Mutating a minibinder against a Pseudonocardia cupin

The target is a cupin type-2 domain-containing protein from Pseudonocardia.

Target sequence: MRVVNLSAAEAFESPGHSGVAPRWVQGGPRTPVDRFTVVLSHYEPGGQAEPAAQPAETVYVILSGRLTFESEGDRVPAGPRDTVHFAKGEVRSVTNEGDGPADMLVIRATS

Starting binder sequence: LSEDIRRGYPYFAPIAKRFLRARGVPEEDWDYLAEKLIYALDTANPAAVGLSEDDYEALLAYFI

Predicted complex (target, then binder):
């Protein structure tokens, strides 16, 4: 059993993102995992992740604020307690179109 | 390549090439090496294409 507080999560670099600060929750160097990783992503107002296909099945869990998800022409706003699923190979982009910060978890299969 | 990766290929290849550019790889090698990187992503097997674990994690960070 391993517990990680989100405030103690270790930062890392994510190219292809602007105004976004990702941190390891589970699956970083100090928190090895077998089957899935958990990342906390902090989005400043206007923060964005460019369109990218998912290398593995991914779930986003909105903790606070609002984020707009786009895939294949669909644009969907998500707020706290919403979850967003992407299959492997699906394309996503994410934008914080709001005036305040947003936090979400990124849960991704390791394969 | 799996069908899921083939369908998304136009959104894997540009990112793989940016990763290669950031590492100083000559542009003449990008098409060939990007295909290997995408194979590593598809199979979760960086060793099969000679990609280190550290470079694989750095590549995955583009997709977070």
């Amino acid at each position: 059993m391993r517990v990680v507080n989100l405030s103690a999560a270790e930062a890392f670099e994510s190219p292809g993102h602007s105004g976004v600060a990702p941190r390891w929750v589970q699956g970083g160097p100090r928190t090895p995992v077998d089957r899935f990783t958990v990342v906390l992503s902090h989005y400043e107002p206007g923060g964005q992740a460019e369109p990218a296909a998912q290398p593995a099945e991914t779930v986003y869990v909105i903790l606070s604020g609002r984020l707009t998800f786009e895939s294949e022409g669909d644009r969907v706003p998500a707020g706290p307690r919403d979850t967003v699923h992407f299959a492997k190979g699906e394309v996503r982009s994410v934008t914080n179109e709001g005036d305040g910060p947003a936090d979400m978890l990124v849960i991704r299969a390791t394969s | 390549l799996s069908e899921d990766i083939r369908r998304g290929y136009p959104y894997f290849a540009p990112i793989a090439k940016r990763f290669l550019r950031a590492r100083g790889v000559p542009e003449e090698d990008w098409d060939y090496l990007a295909e290997k990187l995408i194979y590593a992503l598809d199979t979760a097997n960086p060793a099969a294409v000679g990609l280190s674990e550290d470079d694989y994690e750095a590549l995955l960070a583009y997709f977070i």

All structures and binding effects here are computed rather than measured, and they may be mistaken.

1. The predicted affinity of the F63K variant comes out far behind that of the starting design, our initial reference. In helix 4 of the binder, F63 rests against target P55 while its backbone hydrogen-bonds to target R92 and R108. With lysine, no reliable complex emerges. Losing the ring and bringing a positive charge near two arginines could both contribute.

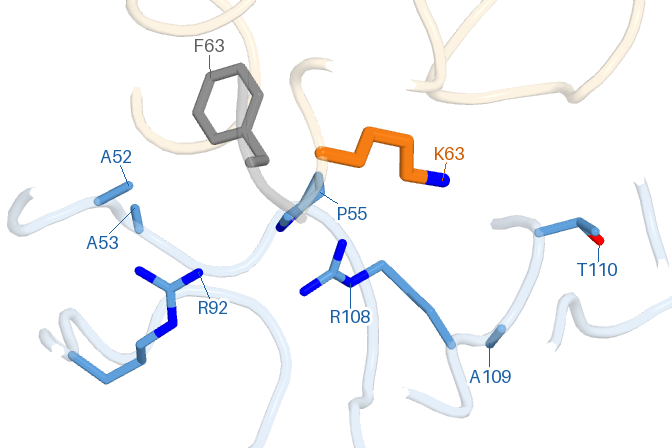
F63K near target P55, R92 and R108, with the old side chain in gray, the new one in orange and target residues in blue. The close-ups each come from a single predicted structure, whose polar contacts are dashed; some don't hold up in repeat predictions, and the text doesn't count them.

2. With A61H, the modelled complex is much looser than the reference. Binder A61, also in helix 4, touches F12 in a target loop, whereas the histidine variant finds no convincing placement. The space that suits a methyl group may not accept a larger, polar ring.

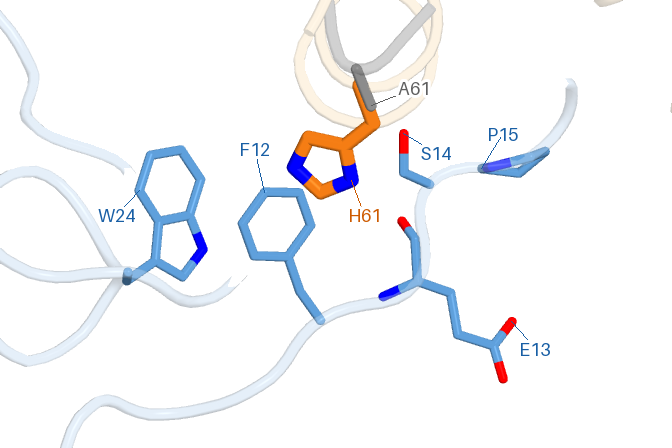
A61H beside target F12, S14, P15 and W24.

3. For F63E, binding is expected to fall sharply. Glutamate might seem a good partner for target R92 and R108, but the reference engages them through its backbone, and this variant has no dependable pose. Since both charges fare badly, the likelier problem is losing the nonpolar contact with target P55.

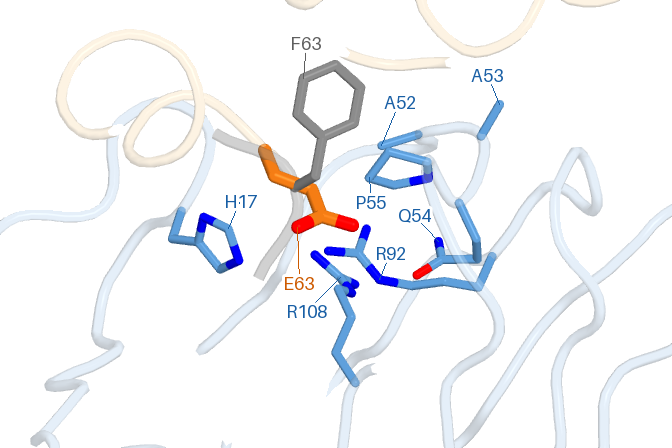
F63E laid onto the earlier design's pose, near target P55, R92 and R108.

4. One would expect the D42N variant to bind far more weakly than the reference. D42, in binder helix 3, holds target K88 through both a salt bridge and a backbone hydrogen bond. Asparagine keeps the size but removes the charge, and the binding geometry becomes uncertain, which suggests that the ion pair is an anchor.

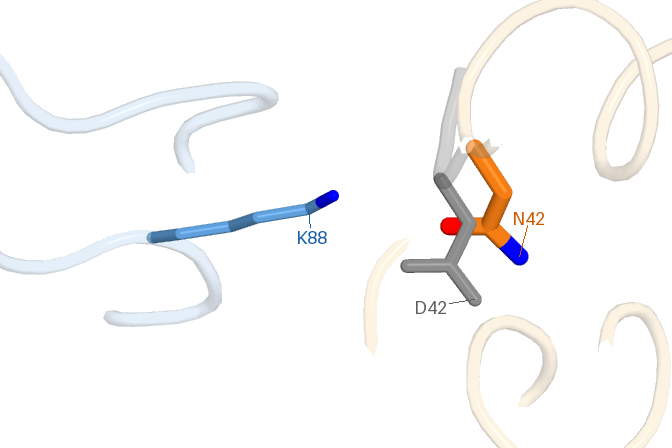
D42N and target K88.

5. E57M gives a much better predicted binder. The glutamate in binder helix 4 makes no lasting contact, whereas methionine lies against target W24; elsewhere, binder Y11 picks up target A52. A flexible, nonpolar side chain is a natural partner for an indole ring and probably extends the buried surface. This variant becomes the reference.

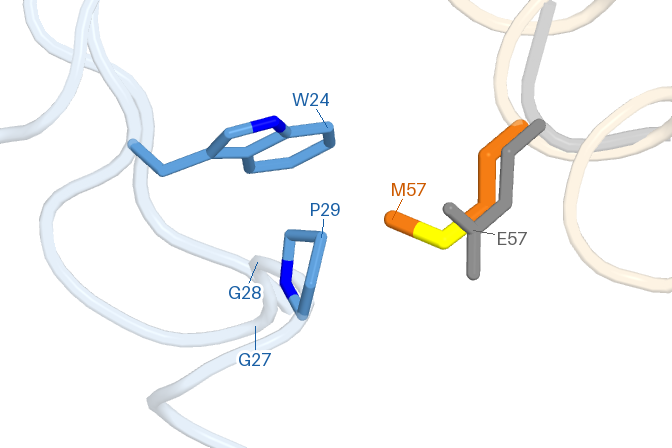
E57M near target W24, G27, G28 and P29.

6. Next comes A44G, which diminishes predicted binding. In the binder loop after helix 3, A44 sits against target S111. Glycine only grazes target T110 and S111, and binder Y11 loses target A52. Removing the methyl group plausibly costs a little packing and makes the loop more mobile.

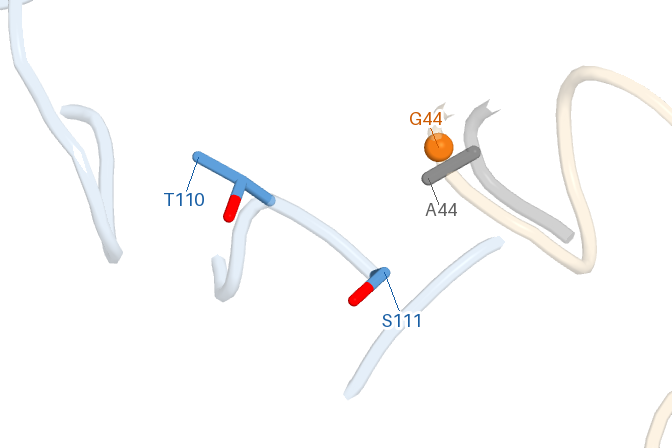
A44G beside target T110 and S111.

7. The computed affinity of the L41N variant falls far short of the reference. L41, in binder helix 3, leans on target P55. Asparagine keeps that contact and hydrogen-bonds to the P55 backbone, while its own backbone bonds to target K88. Binder L60 and A61 gain contacts too, but binder D4 and I5 let go of target K88, and binder F12 of target A53. The added hydrogen bonds apparently cannot repay the lost nonpolar packing.

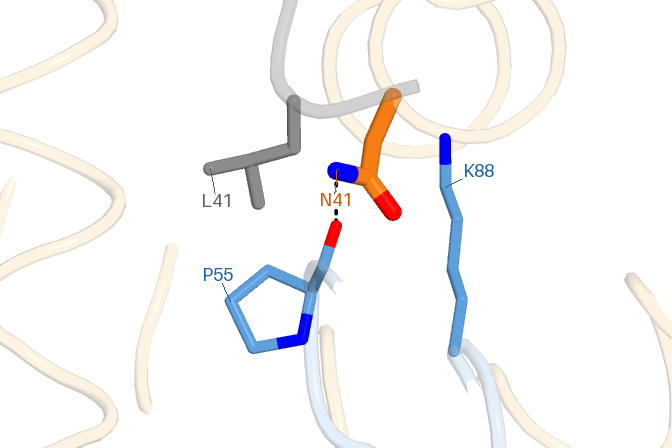
L41N with target P55 and K88.

8. The complex bearing Y11R is predicted to be much looser than the reference. From the loop after binder helix 1, Y11 spreads across target P51, A52, A53 and V91. Arginine merely brushes target A53, E72 and G89, and binder D4 loses target K88. This nonpolar patch seems to suit a broad ring better than a charged chain.

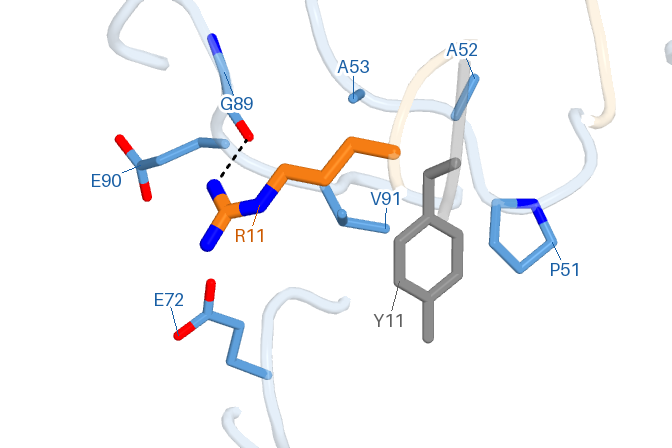
Y11R near target P51, A52, A53, E72, G89 and V91.

9. For D42E/F63L, binding is expected to drop steeply, and no reliable pose remains. Both changes look conservative, but glutamate lengthens the binder's link to target K88, and leucine replaces a flat ring lying on target A52 and P55. Either could spoil a close fit, and their effects cannot be separated.

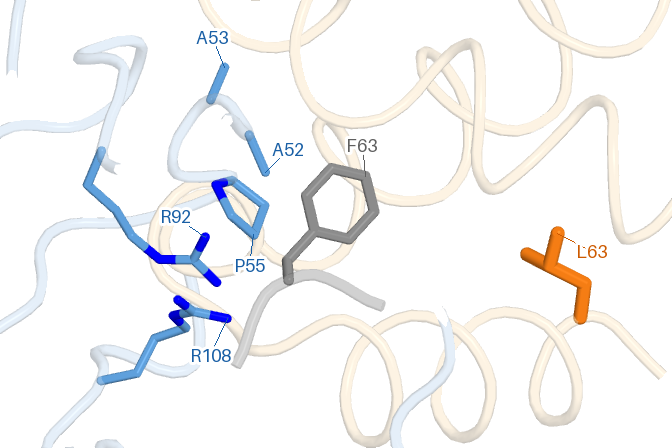
F63L laid onto the earlier design's pose, near target A52, P55, R92 and R108.

10. One would expect the T43I variant to bind more tightly than the reference. Neither threonine nor isoleucine at this position in binder helix 3 keeps any contact with the target, so the contacts do not explain the gain. Isoleucine may help the helix that presents L41 and D42, though that is conjecture. T43I joins E57M in the reference.

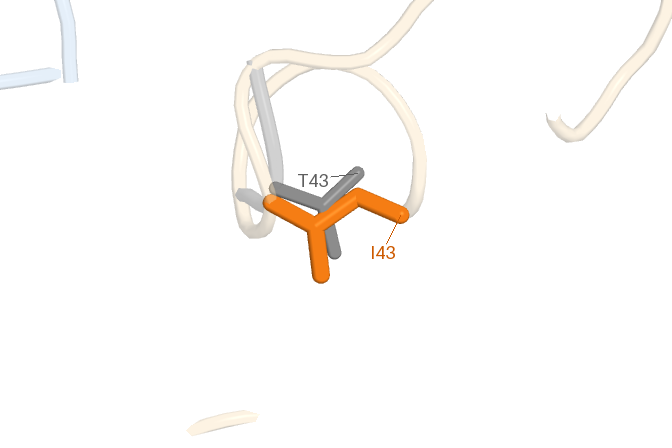
T43I, with no target residue close enough to be drawn.

11. R23N/M57E makes a much worse predicted binder. Position 23, in binder helix 2, stays clear of the target with either residue. The restored glutamate at 57 does touch target W24, but binder I64 loses target V106. Given the earlier gain from E57M, giving up methionine is the likely cost, although R23N may contribute. Simply reaching the tryptophan seems insufficient.

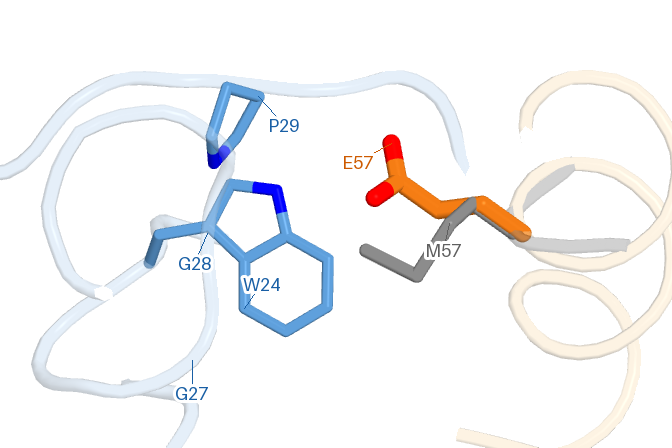
M57E near target W24, G27, G28 and P29.

12. With F63W, predicted binding is greatly diminished. Tryptophan preserves the aromatic character of the binder residue lying on target A52 and P55, yet the variant cannot be placed with confidence. Together with the other replacements here, this suggests a site fitted to the size and shape of phenylalanine.

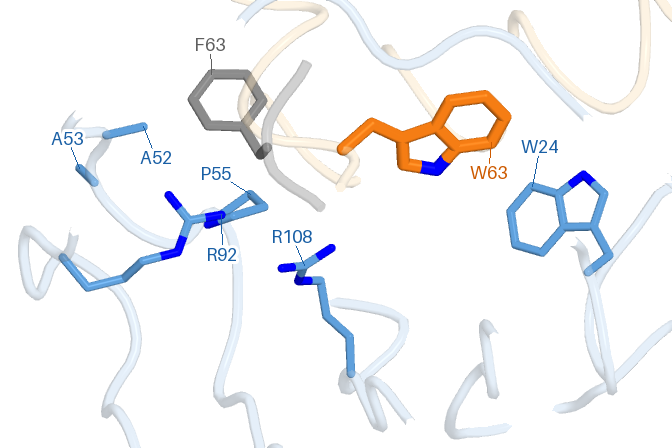
F63W among target W24, A52, P55, R92 and R108.

13. The predicted affinity of the Y11H/M57F variant comes out behind the reference. Binder Y11 covers target P51, A52, A53 and V91 and shares a backbone hydrogen bond with A53; histidine retains only V91. Phenylalanine at 57 keeps target W24 and adds G28 and P29, while binder L60 loses target P55. The shrunken contact at 11 is a plausible cause, but M57F cannot be judged on its own.

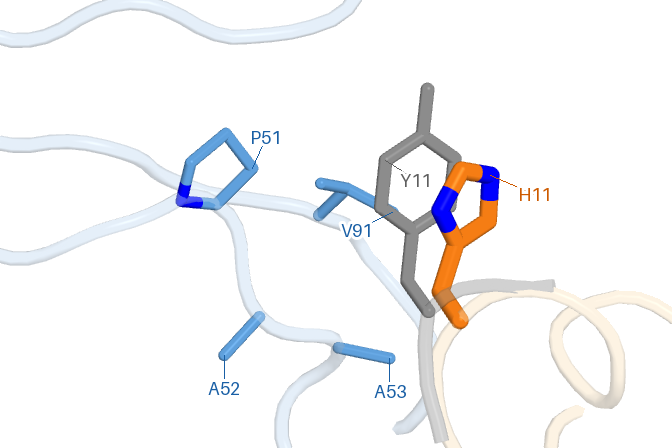
Y11H beside target P51, A52, A53 and V91.

14. With A61F/Y62I, the modelled complex is far looser than the reference. These neighbors in binder helix 4 meet one target loop, A61 at F12 and Y62 at P15, and the variant has no convincing pose. Crowding at 61 would echo A61H, but removing the ring from against the proline could also matter.

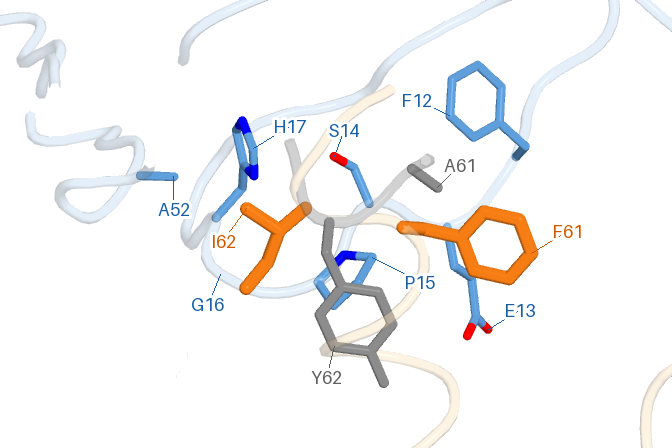
A61F/Y62I along the target loop from F12 to H17.

15. For R18H/A44L, binding is expected to fall substantially. Histidine in binder helix 2 gives up the salt bridge from R18 to target E50. Leucine at 44 reaches target A56 and T110 as well as S111. Meanwhile, binder L60 trades target P55 for a backbone hydrogen bond to R108, and binder Y11 loses its bond to target A53. The missing ion pair, a shift caused by the bulkier leucine, or both may be responsible.

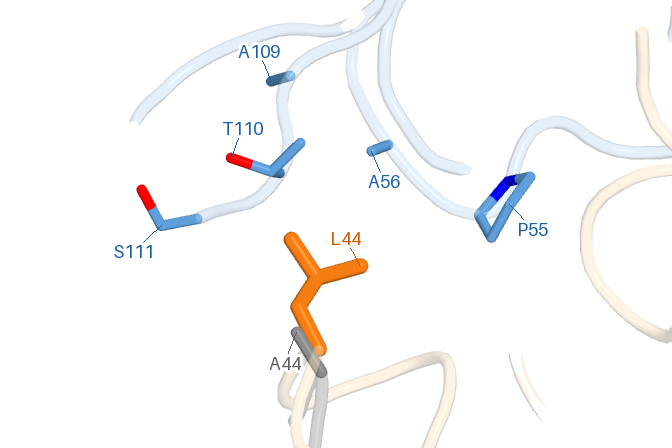
A44L near target A56, T110 and S111.

16. One would expect the F12Y/M57Q variant to bind much more weakly than the reference. Binder F12, in helix 2, lies over target A53, Q54 and P55. Tyrosine hydrogen-bonds to the target backbone at Q54 and G89 but loses P55, while glutamine at 57 scarcely reaches target W24. Both mutations trade nonpolar packing for polarity, so they may share the blame.

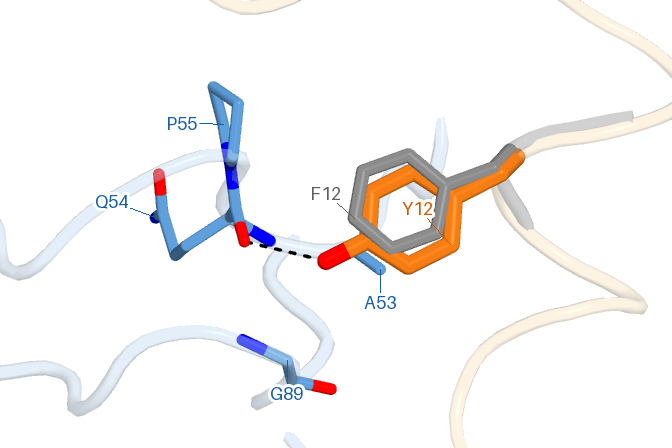
F12Y with target A53, Q54, P55 and G89.

17. D42Q/A61V yields a far poorer predicted binder, with no dependable pose. Glutamine removes the charge that pairs binder position 42 with target K88, and valine puts a branched side chain where alanine meets target F12. Judging from D42N, the lost charge could suffice, so this says little about valine itself.

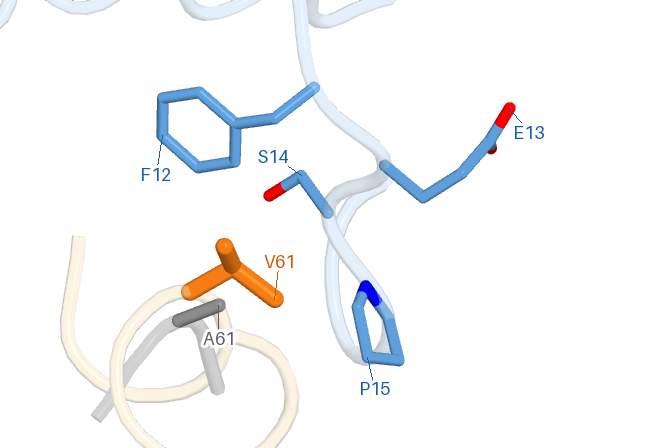
A61V beside target F12, E13, S14 and P15.

18. Next is L60Y, which strongly reduces predicted binding. In binder helix 4, leucine rests on target P55, whereas tyrosine lies against target R108 instead. Binder Y11 also loses its backbone hydrogen bond to target A53, and binder I64 its contact with target V106. The larger ring probably cannot fit beside the proline and unsettles the wider interface.

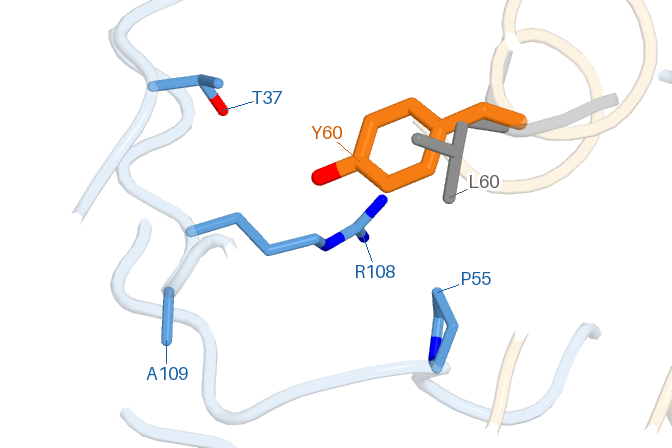
L60Y near target T37, P55 and R108.

19. The predicted affinity of the G8P/D29Y variant comes out ahead of the reference. Glycine in binder helix 1 hardly meets target A53 and G89, whereas proline packs against both and may also stiffen the backbone. Position 29, in binder helix 3, makes no lasting target contact before or after. Proline offers the more visible explanation, but neither mutation is tested alone. Both are kept.

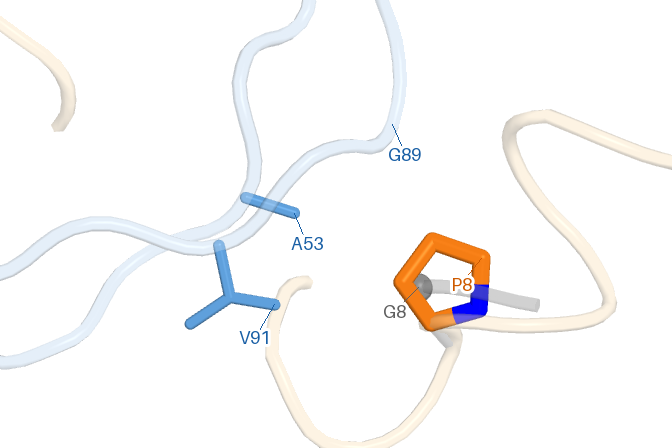
G8P near target A53, G89 and V91.

The best design overall is G8P/D29Y/T43I/E57M. It has a confidently modelled interface and is predicted to bind far better than the starting design.

Final binder sequence: LSEDIRRPYPYFAPIAKRFLRARGVPEEYWDYLAEKLIYALDIANPAAVGLSEDDYMALLAYFI

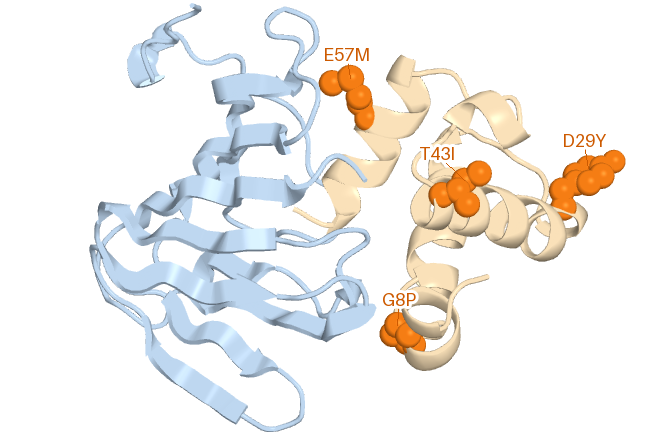
The whole final complex, with the target in pale blue, the binder in pale orange and side chains that differ from the start as orange spheres.

For this target, the predictions favor close nonpolar packing along its P51 to P55 stretch. Binder Y11 supplies a broad ring at one end, while F12, L41, L60 and F63 gather around target P55, with phenylalanine preferred at 63 and leucine at 41 and 60. Methionine at binder position 57 extends the interface over target W24, G28 and P29. Alanine suits binder positions 44 and 61, and isoleucine at 43 helps without an evident contact. Proline at 8 also fits, though its benefit is not separated from that of D29Y.

Among polar contacts, the predictions favor aspartate at binder position 42 for target K88. The final design also retains the salt bridge from R18 to target E50 and backbone hydrogen bonds from F63 and I64 to target R92, R108 and H17. The changes to avoid are charges at binder positions 11 and 63, larger rings at 60, 61 and 63, neutralizing D42, and trading nonpolar packing for extra hydrogen bonds.